# Side-chain swaps in a minibinder against a DUF4160 domain

The site on this DUF4160 domain-containing protein from Actinomycetes poses a problem of mixed chemistry. Nonpolar side chains on strands and loops lie among acidic residues and exposed backbone groups, with an arginine-rich N-terminal segment nearby. A binder has to cover the greasy surface without leaving the polar groups stranded. Every structure and every effect on binding reported here comes from computation, not experiment.

Target sequence: MGRRRVRRLTVASDRYLWSVSPNDTAPAVHLRKEGSRGELVVTFELGPGRFGPDGLLPSGMLMRTDGQVLNLNEPGVVRALLDQALAGGWAADDPTRTTLDGWDFFDAASIRP

Starting binder, a minibinder of 86 residues: NPLDFSDEELYEIMKKKYGSRVTRDMARGYKKMFRQFLKKLKEENPKMLDKVRKDKGYFLDLLNRMIRRYLGGYFYYYDDDYYYDD

Modelled complex:
Amino acid sequence: MGRRRVRRLTVASDRYLWSVSPNDTAPAVHLRKEGSRGELVVTFELGPGRFGPDGLLPSGMLMRTDGQVLNLNEPGVVRALLDQALAGGWAADDPTRTTLDGWDFFDAASIRP
Amino acid sequence: NPLDFSDEELYEIMKKKYGSRVTRDMARGYKKMFRQFLKKLKEENPKMLDKVRKDKGYFLDLLNRMIRRYLGGYFYYYDDDYYYDD
């Protein structure tokens, strides 16, 4: 399963399209608000203390070596990442690609689902 | 080896706990992932690896929490309970 699946997340009256891009070094969640030109990319660069096992899709597992885990296929996780990006000032209507370090949001996202 | 279960034993444990949507491929994938995690612990957090090996309750709690997260990803990936795209 190498094909990227685009999913929808509805927050009140706002609709967002999101997908997970598996990558051996930096898996990411891509988000865009429907009808807007801005793109948000939340990246999870792998390295010391940070592990993403083979076959990220369909499982979606991300891990820290302290035993904390996150799953990027869970819509609640994606909602938490979106909330953090919006709180940090991401402007969905700005026609730019904004890239954020998802590890900064890991703790908030890991307790939500 | 903290993960002593055969592929079939792990599958049956996972299936009993999480239902008929659990497949043998999921159990194999989970076992592979958990072994990779233990290897990562050996390299980067050997104190935690030692605790996993010596404290059965800690090990089982970690194992079960990771099973839940692993299977949750599969169930949401193929089962669109809240949201999906065209």

The binder meets the target mainly through helices 2 and 4, and ends in a tail rich in tyrosine and aspartate. All swaps are in the binder. Each mutant is built on and compared with the reference, the best design up to that point.

## The faces of helices 2 and 4

Swapping Gln36 to Lys and Met48 to Leu raises predicted affinity. On helix 2, Gln36 lies against target Phe51, whereas Lys36 forms a salt bridge with target Asp54. On helix 3, Leu48 keeps the methionine's contact with target Asp66 but not with Gly67, which binder Phe37 and Arg65 now reach. Either swap could supply the gain, and both enter the reference.

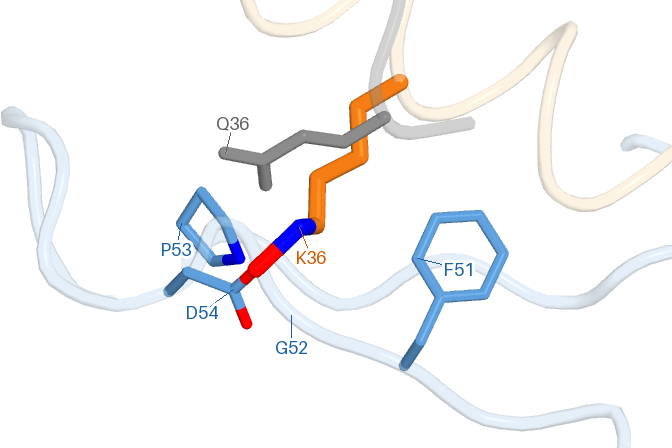
Gln36 to Lys beside target Phe51, Pro53 and Asp54, with the old side chain gray, the new one orange and target residues blue. These views use one predicted model apiece and draw its polar contacts as dashes; the text goes by what most predictions agree on, which may be fewer bonds.

Tyr70 to Leu with Tyr74 to Asn, both on helix 4, leaves the modelled hold on the target looser. Position 70 trades target Met61 for Leu57. Asn74 stays beside target Pro58, but hydrogen-bonds to Asn71 instead of the Leu57 backbone. The smaller side chains may cover this nonpolar stretch less well than the rings, which are retained.

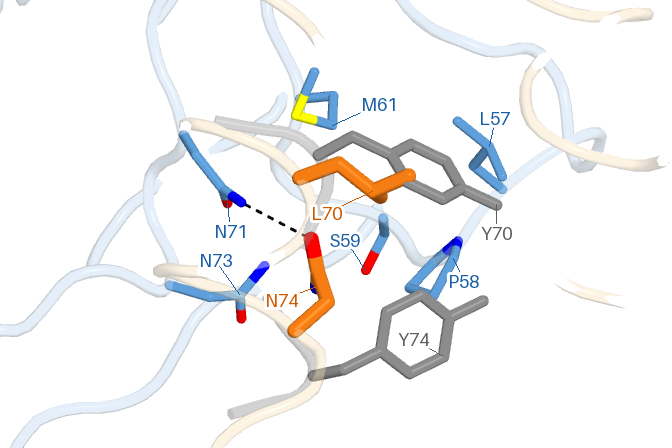
Tyr70 to Leu and Tyr74 to Asn near target Leu57, Pro58, Met61 and Asn71.

The predicted effect of Lys36 to Gln with Asp85 to Tyr is about neutral. The salt bridge to target Asp54 disappears, and Gln36 only grazes that loop. Neither residue at tail position 85 engages the target consistently. The bridge therefore looks dispensable, unless the tail swap offsets its loss. The reference is unchanged.

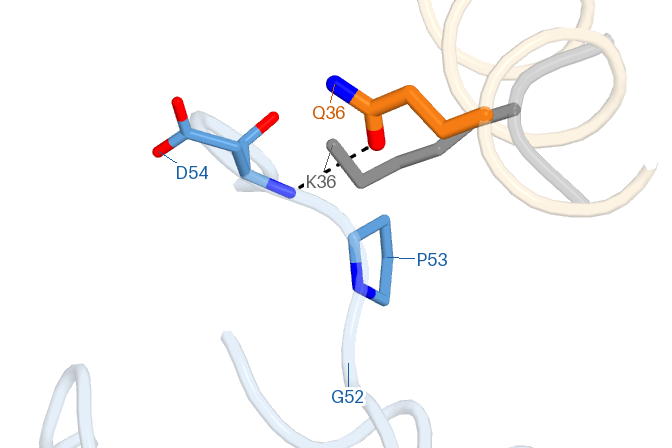
Lys36 to Gln beside target Gly52, Pro53 and Asp54.

Met33 to Val leaves computed binding essentially as it is. The shorter, branched side chain on helix 2 still reaches target Pro53, Met61 and Met63, although binder Met66 and Arg69 slip off those methionines. Nonpolar character may matter more here than length. Met33 stays.

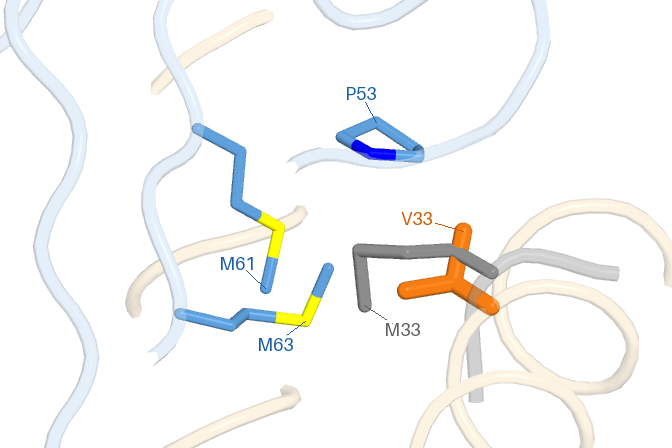
Met33 to Val against target Pro53, Met61 and Met63.

## The tail and the contacts that flank it

The mutant with Tyr84 to Asp should bind about as avidly as the reference. The tyrosine has no lasting partner, while the aspartate gains a salt bridge and a backbone hydrogen bond with target Arg4. Binder Tyr77, however, loses its backbone bond to target Arg5. An exposed ion pair between loops may be worth little in water, and the swap is not kept.

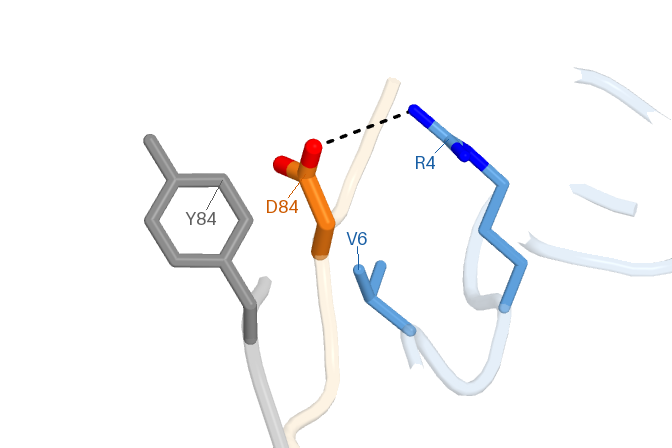
Tyr84 to Asp near target Arg4 and Val6, with the old binder laid onto the new pose.

Asn45 to Gln with Asp81 to Tyr lowers predicted affinity sharply. Asn45, in the loop after helix 2, hydrogen-bonds to the backbone of target Thr65; the longer glutamine touches Thr65 without that bond. Position 81 only brushes the target's N-terminal segment in either form. Both the lost bond and the lost negative charge near the arginines are plausible costs, and the mutant is dropped.

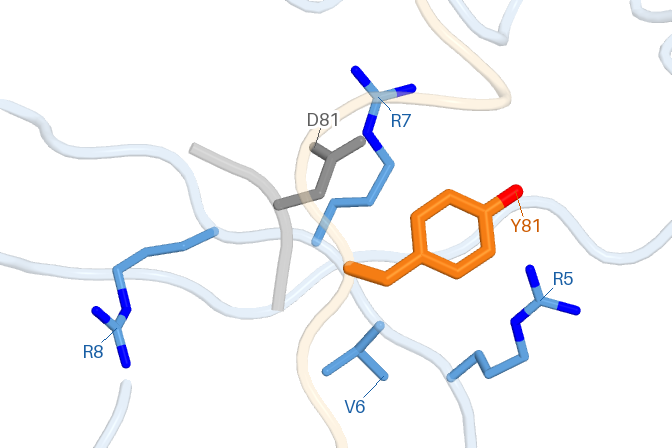
Asp81 to Tyr near target Arg5, Val6, Arg7 and Arg8.

Lys32 to Asn with Tyr83 to His leaves the predicted hold much as it was. Position 32, on helix 2, stays clear of the target in both forms. In the tail, His83 gains a contact with target Thr10, while binder Phe37 loses target Gly67. These peripheral changes appear to matter little, and the reference stands.

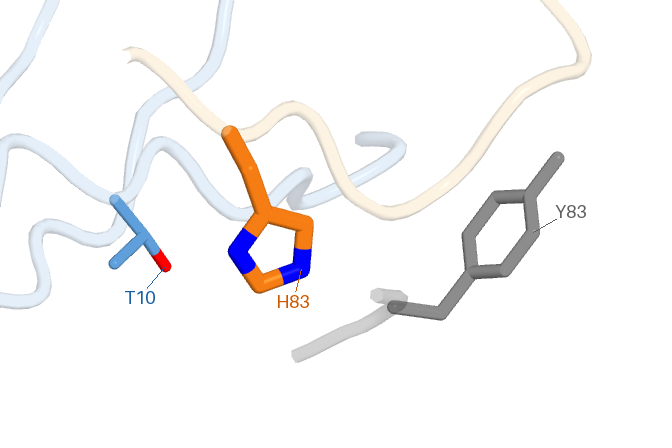
Tyr83 to His beside target Thr10, with the old binder laid onto the new pose.

The computed effect of Tyr70 to Ile with Tyr82 to Asp is strongly detrimental. Asp82 forms salt bridges with target Arg5 and Arg7, where the tyrosine made only glancing contact. Ile70 still touches target Met61, but binder Met33 loses that residue and Met66 loses target Met63. Poorer packing over the methionines may outweigh the new ion pairs. Neither swap is kept.

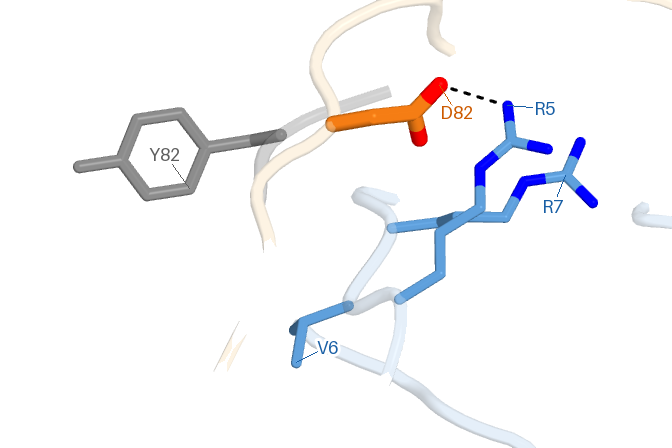
Tyr82 to Asp beside target Arg5, Val6 and Arg7.

## Helix 4 along the target's strand and loops

Arg69 to Tyr with Tyr77 to Asp, both on helix 4, weakens predicted binding greatly. Arg69 lies across target Met61, Val69 and Leu70 and forms a salt bridge with Glu74. Tyrosine preserves the packing and a backbone bond to target Asn71, but loses the bridge and the bonds to the target's Val69 and Arg112 backbones. Asp77 gives up the tyrosine's grip on target Arg5, despite its complementary charge. Either loss could be costly, and the mutant is discarded.

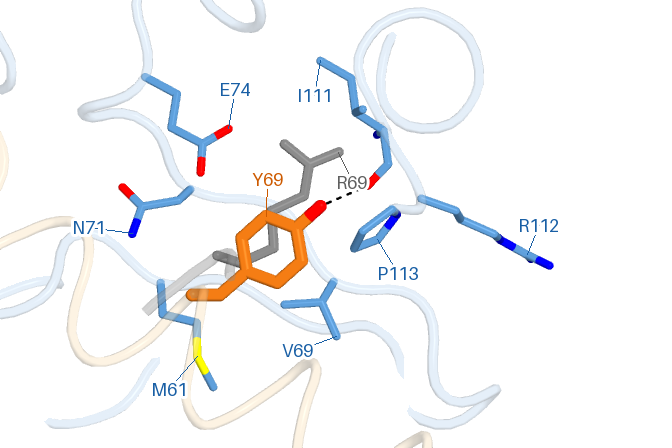
Arg69 to Tyr among target Met61, Val69, Asn71, Glu74 and Arg112.

The mutant with Asp7 to Glu and Tyr76 to Ala should bind more avidly than the reference. Position 7, on helix 1, is off the interface in both forms. Tyr76 rests on target Glu74 and Pro75, whereas alanine only skims Arg7, Asn73 and Pro75. The contacts do not explain the gain, although removing a bulky ring might let helix 4 settle more easily. Both swaps are carried forward.

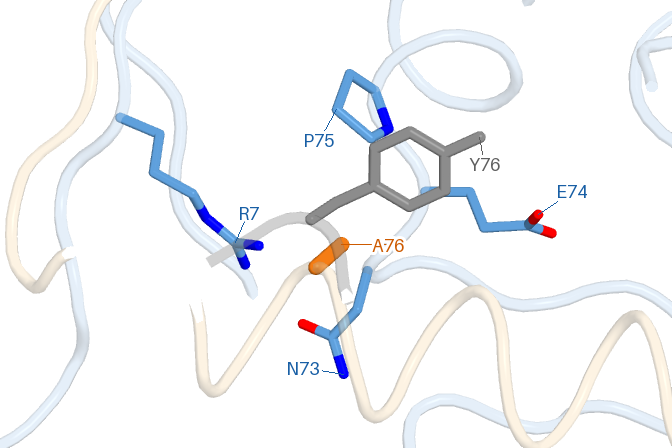
Tyr76 to Ala near target Arg7, Asn73, Glu74 and Pro75.

Asn45 to His with Met66 to Trp lowers modelled affinity by a wide margin. His45 still hydrogen-bonds to target Thr65, but no longer to its backbone. On helix 4, Trp66 touches target Met63 and Val69 as the methionine does, yet binder Phe37 loses target Met63. The large indole may crowd its neighbour, or the altered loop bond may be responsible. The reference stays.

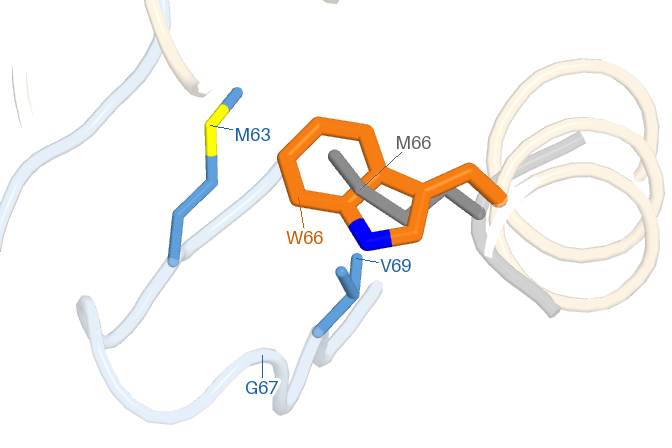
Met66 to Trp against target Met63, Gly67 and Val69.

## Helix 2 and the Asp54 and Thr65 loops

Lys36 to Met with Leu41 to Ile leaves the computed hold about the same. Met36 gives up the salt bridge to target Asp54 and the bond to the Gly52 backbone, and spreads over Phe51, Pro53, Leu56 and Met63. Ile41 meets target Thr65 just as leucine does. Nonpolar contact may compensate for the lost polar bonds, but neither swap is adopted.

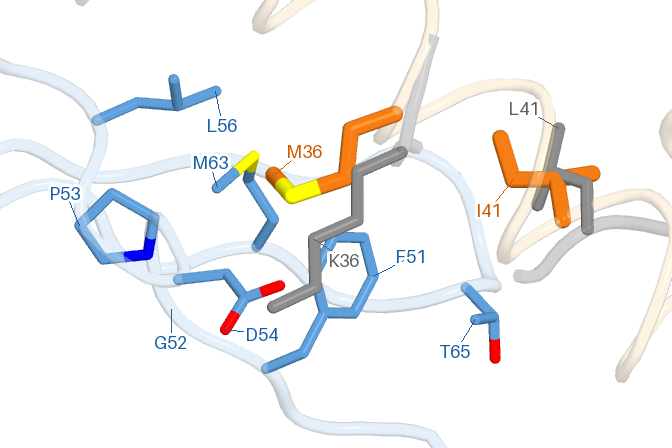
Lys36 to Met and Leu41 to Ile near target Phe51, Pro53, Asp54, Leu56, Met63 and Thr65.

The predicted effect of Asn45 to Ser with Tyr83 to Trp is severely detrimental. Ser45 keeps the bond to the target Thr65 backbone, so that bond alone does not secure a good outcome. Position 83 moves from target Pro75 to Arg3, Arg4 and Arg5, and binder Lys36 loses its salt bridge to target Asp54. These shifts do not clearly account for so large a drop. The mutant is set aside.

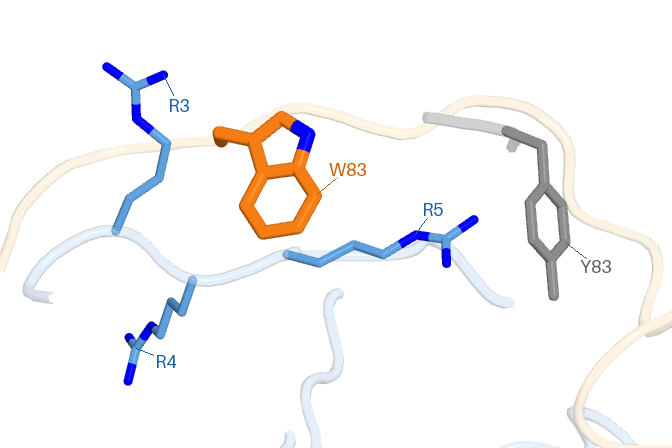
Tyr83 to Trp beside target Arg3, Arg4 and Arg5, with the old binder laid onto the new pose.

Lys36 to Gln, this time alone, strengthens predicted binding. In place of the salt bridge, the amide hydrogen-bonds to the backbone of target Asp54 and lies along Pro53, while binder Met33 and Tyr70 both gain target Leu56. A neutral side chain may let this loop sit closer to the binder's nonpolar face. The earlier neutral result included Asp85 to Tyr and lacked Glu7 and Ala76, so context may matter. This mutant becomes the reference.

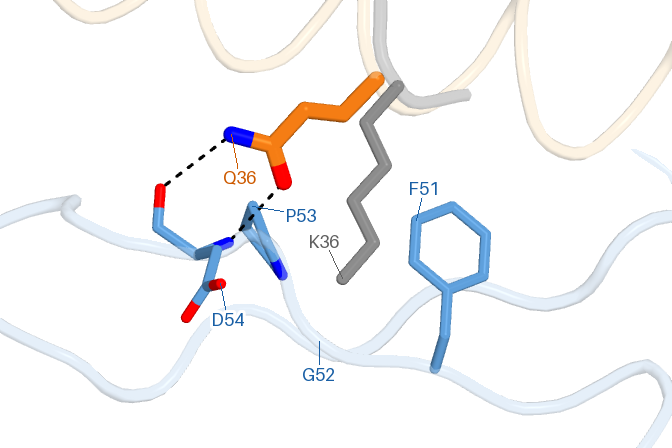
Lys36 to Gln beside target Phe51, Gly52, Pro53 and Asp54.

The mutant with Gln36 to Glu should bind less avidly than the reference. Glutamate has nearly the same shape, but it cannot donate a hydrogen bond and is probably repelled by target Asp54. It only grazes target Phe51, and the contacts with Leu56 vanish. New salt bridges from binder Asp81 and Asp85 to target arginines do not make up the difference. Gln36 stays.

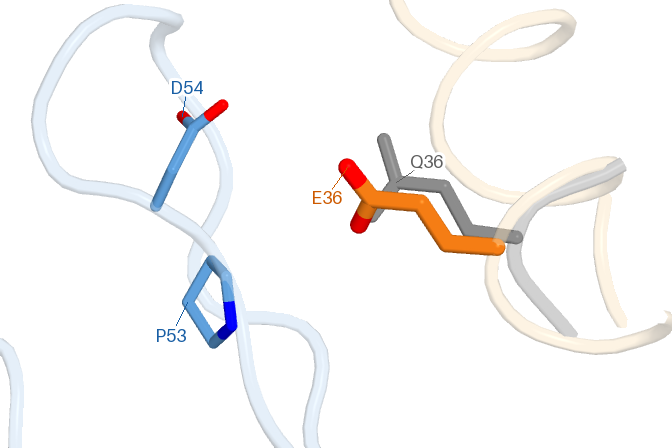
Gln36 to Glu near target Pro53 and Asp54.

Phe37 to Leu with Tyr77 to Asp lowers predicted affinity steeply. On helix 2, Leu37 keeps target Phe51 and Met63 but no longer reaches Gly67. Asp77 loses the tyrosine's hydrogen bonds to target Arg5 and its contacts with Pro58 and Asn73. Both mutants carrying Asp77 fare very poorly, which implicates that swap without isolating it. Both rings are retained.

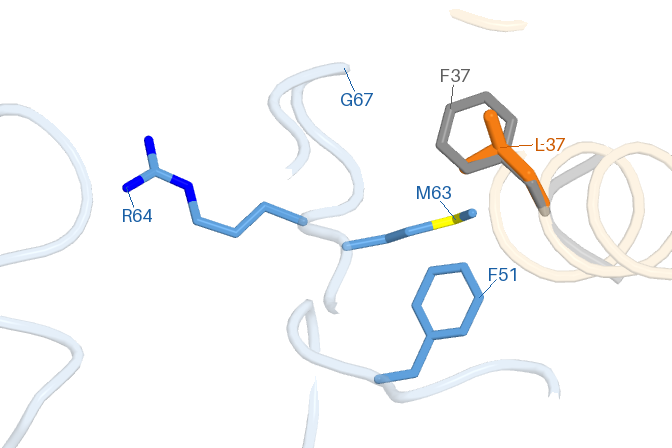
Phe37 to Leu among target Phe51, Met63, Arg64 and Gly67.

## Helix 3 and the surrounding rim

Leu48 to Glu with Asp85 to Glu leaves the modelled hold looser. Glu48 keeps the contact with target Asp66, but sets one carboxylate next to another, and binder Phe37 and Glu44 lose contacts with the same target loop. In the tail, Glu85 gains a backbone bond to target Arg4. Charge repulsion at position 48 is a plausible cause, and the mutant is not kept.

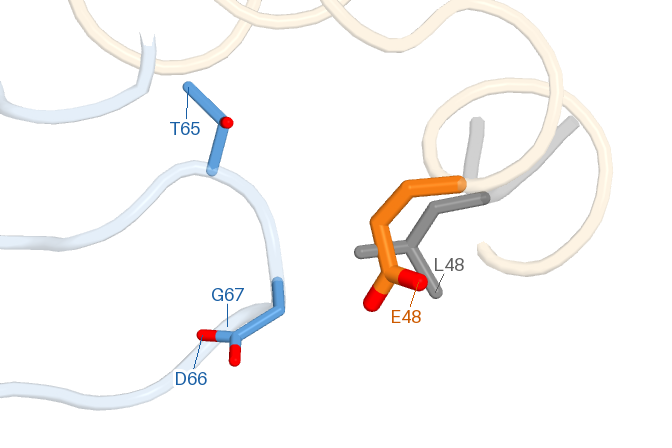
Leu48 to Glu beside target Thr65, Asp66 and Gly67.

The computed effect of Leu48 to Trp with Tyr77 to His is heavily detrimental. Trp48 covers target Asp66 and Gly67, apparently displacing binder Phe37 and Leu62 from the glycine. His77 only brushes target Arg5 and Arg7, so a smaller ring does not reproduce the tyrosine's contacts. Either swap may contribute, and the reference is unchanged.

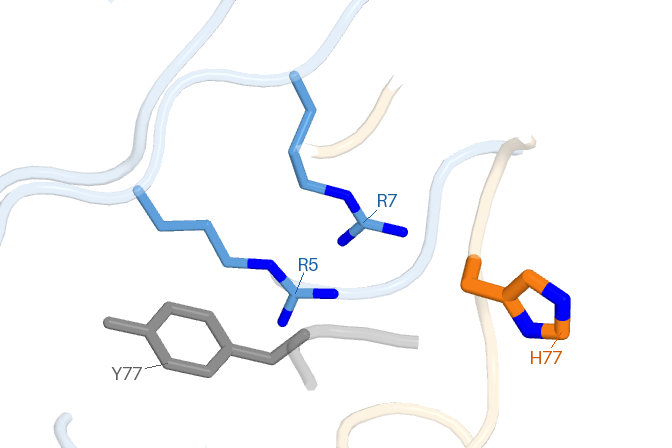
Tyr77 to His near target Arg5 and Arg7, with the old binder laid onto the new pose.

Gln36 to Arg weakens predicted binding. Arginine touches target Asp54 but forms neither a salt bridge nor the glutamine's backbone bond, and binder Met33 and Tyr70 lose target Leu56. Opposite charge evidently does not ensure a fit to this loop. Gln36 is retained.

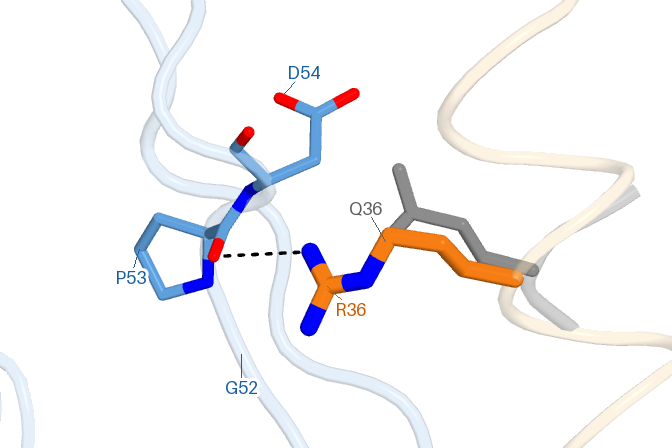
Gln36 to Arg near target Gly52, Pro53 and Asp54.

## The complex as a whole

The best design is the reference produced by the lone Lys36 to Gln swap. It differs from the start by Asp7 to Glu, Met48 to Leu and Tyr76 to Ala, with position 36 back at its original glutamine. It is predicted to bind far better than the start, and its interface is modelled with confidence.

Final binder: NPLDFSEEELYEIMKKKYGSRVTRDMARGYKKMFRQFLKKLKEENPKLLDKVRKDKGYFLDLLNRMIRRYLGGYFAYYDDDYYYDD

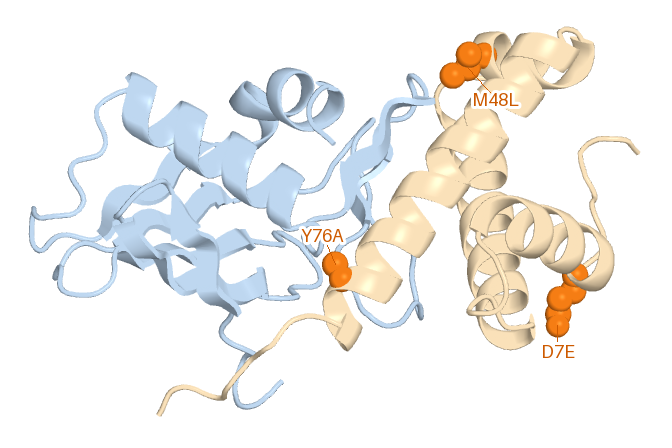
The whole final complex, with the target pale blue, the binder pale orange and the side chains that differ from the start as orange spheres.

The predictions favor a nonpolar core over target Phe51, Pro53, Leu56, Met61, Met63 and Val69, supplied by binder Met33, Phe37, Met66 and Tyr70. Valine is tolerated at 33. At 36 they favor a neutral amide that bonds to the target Asp54 backbone; Lys, Glu and Arg each do worse in direct comparison.

Around the core, the favored binder has Asn45 at the target Thr65 backbone, a compact, uncharged Leu48 beside target Asp66, and Arg69 spanning the strand to target Glu74. Tyr74 rests on target Pro58, a small residue occupies 76, and Tyr77 joins target Arg5 to Pro58 and Asn73. These preferences come from paired swaps, so each is provisional, although every mutant that replaces Asn45 or Tyr77 fares far worse.

The predictions argue against acids facing target Asp54 or Asp66, tryptophan at binder positions 48 or 66, and smaller replacements for Tyr70 or Tyr77. They give no reason to add salt bridges from the tail to the target's arginines, since no mutant that gains one improves on its reference.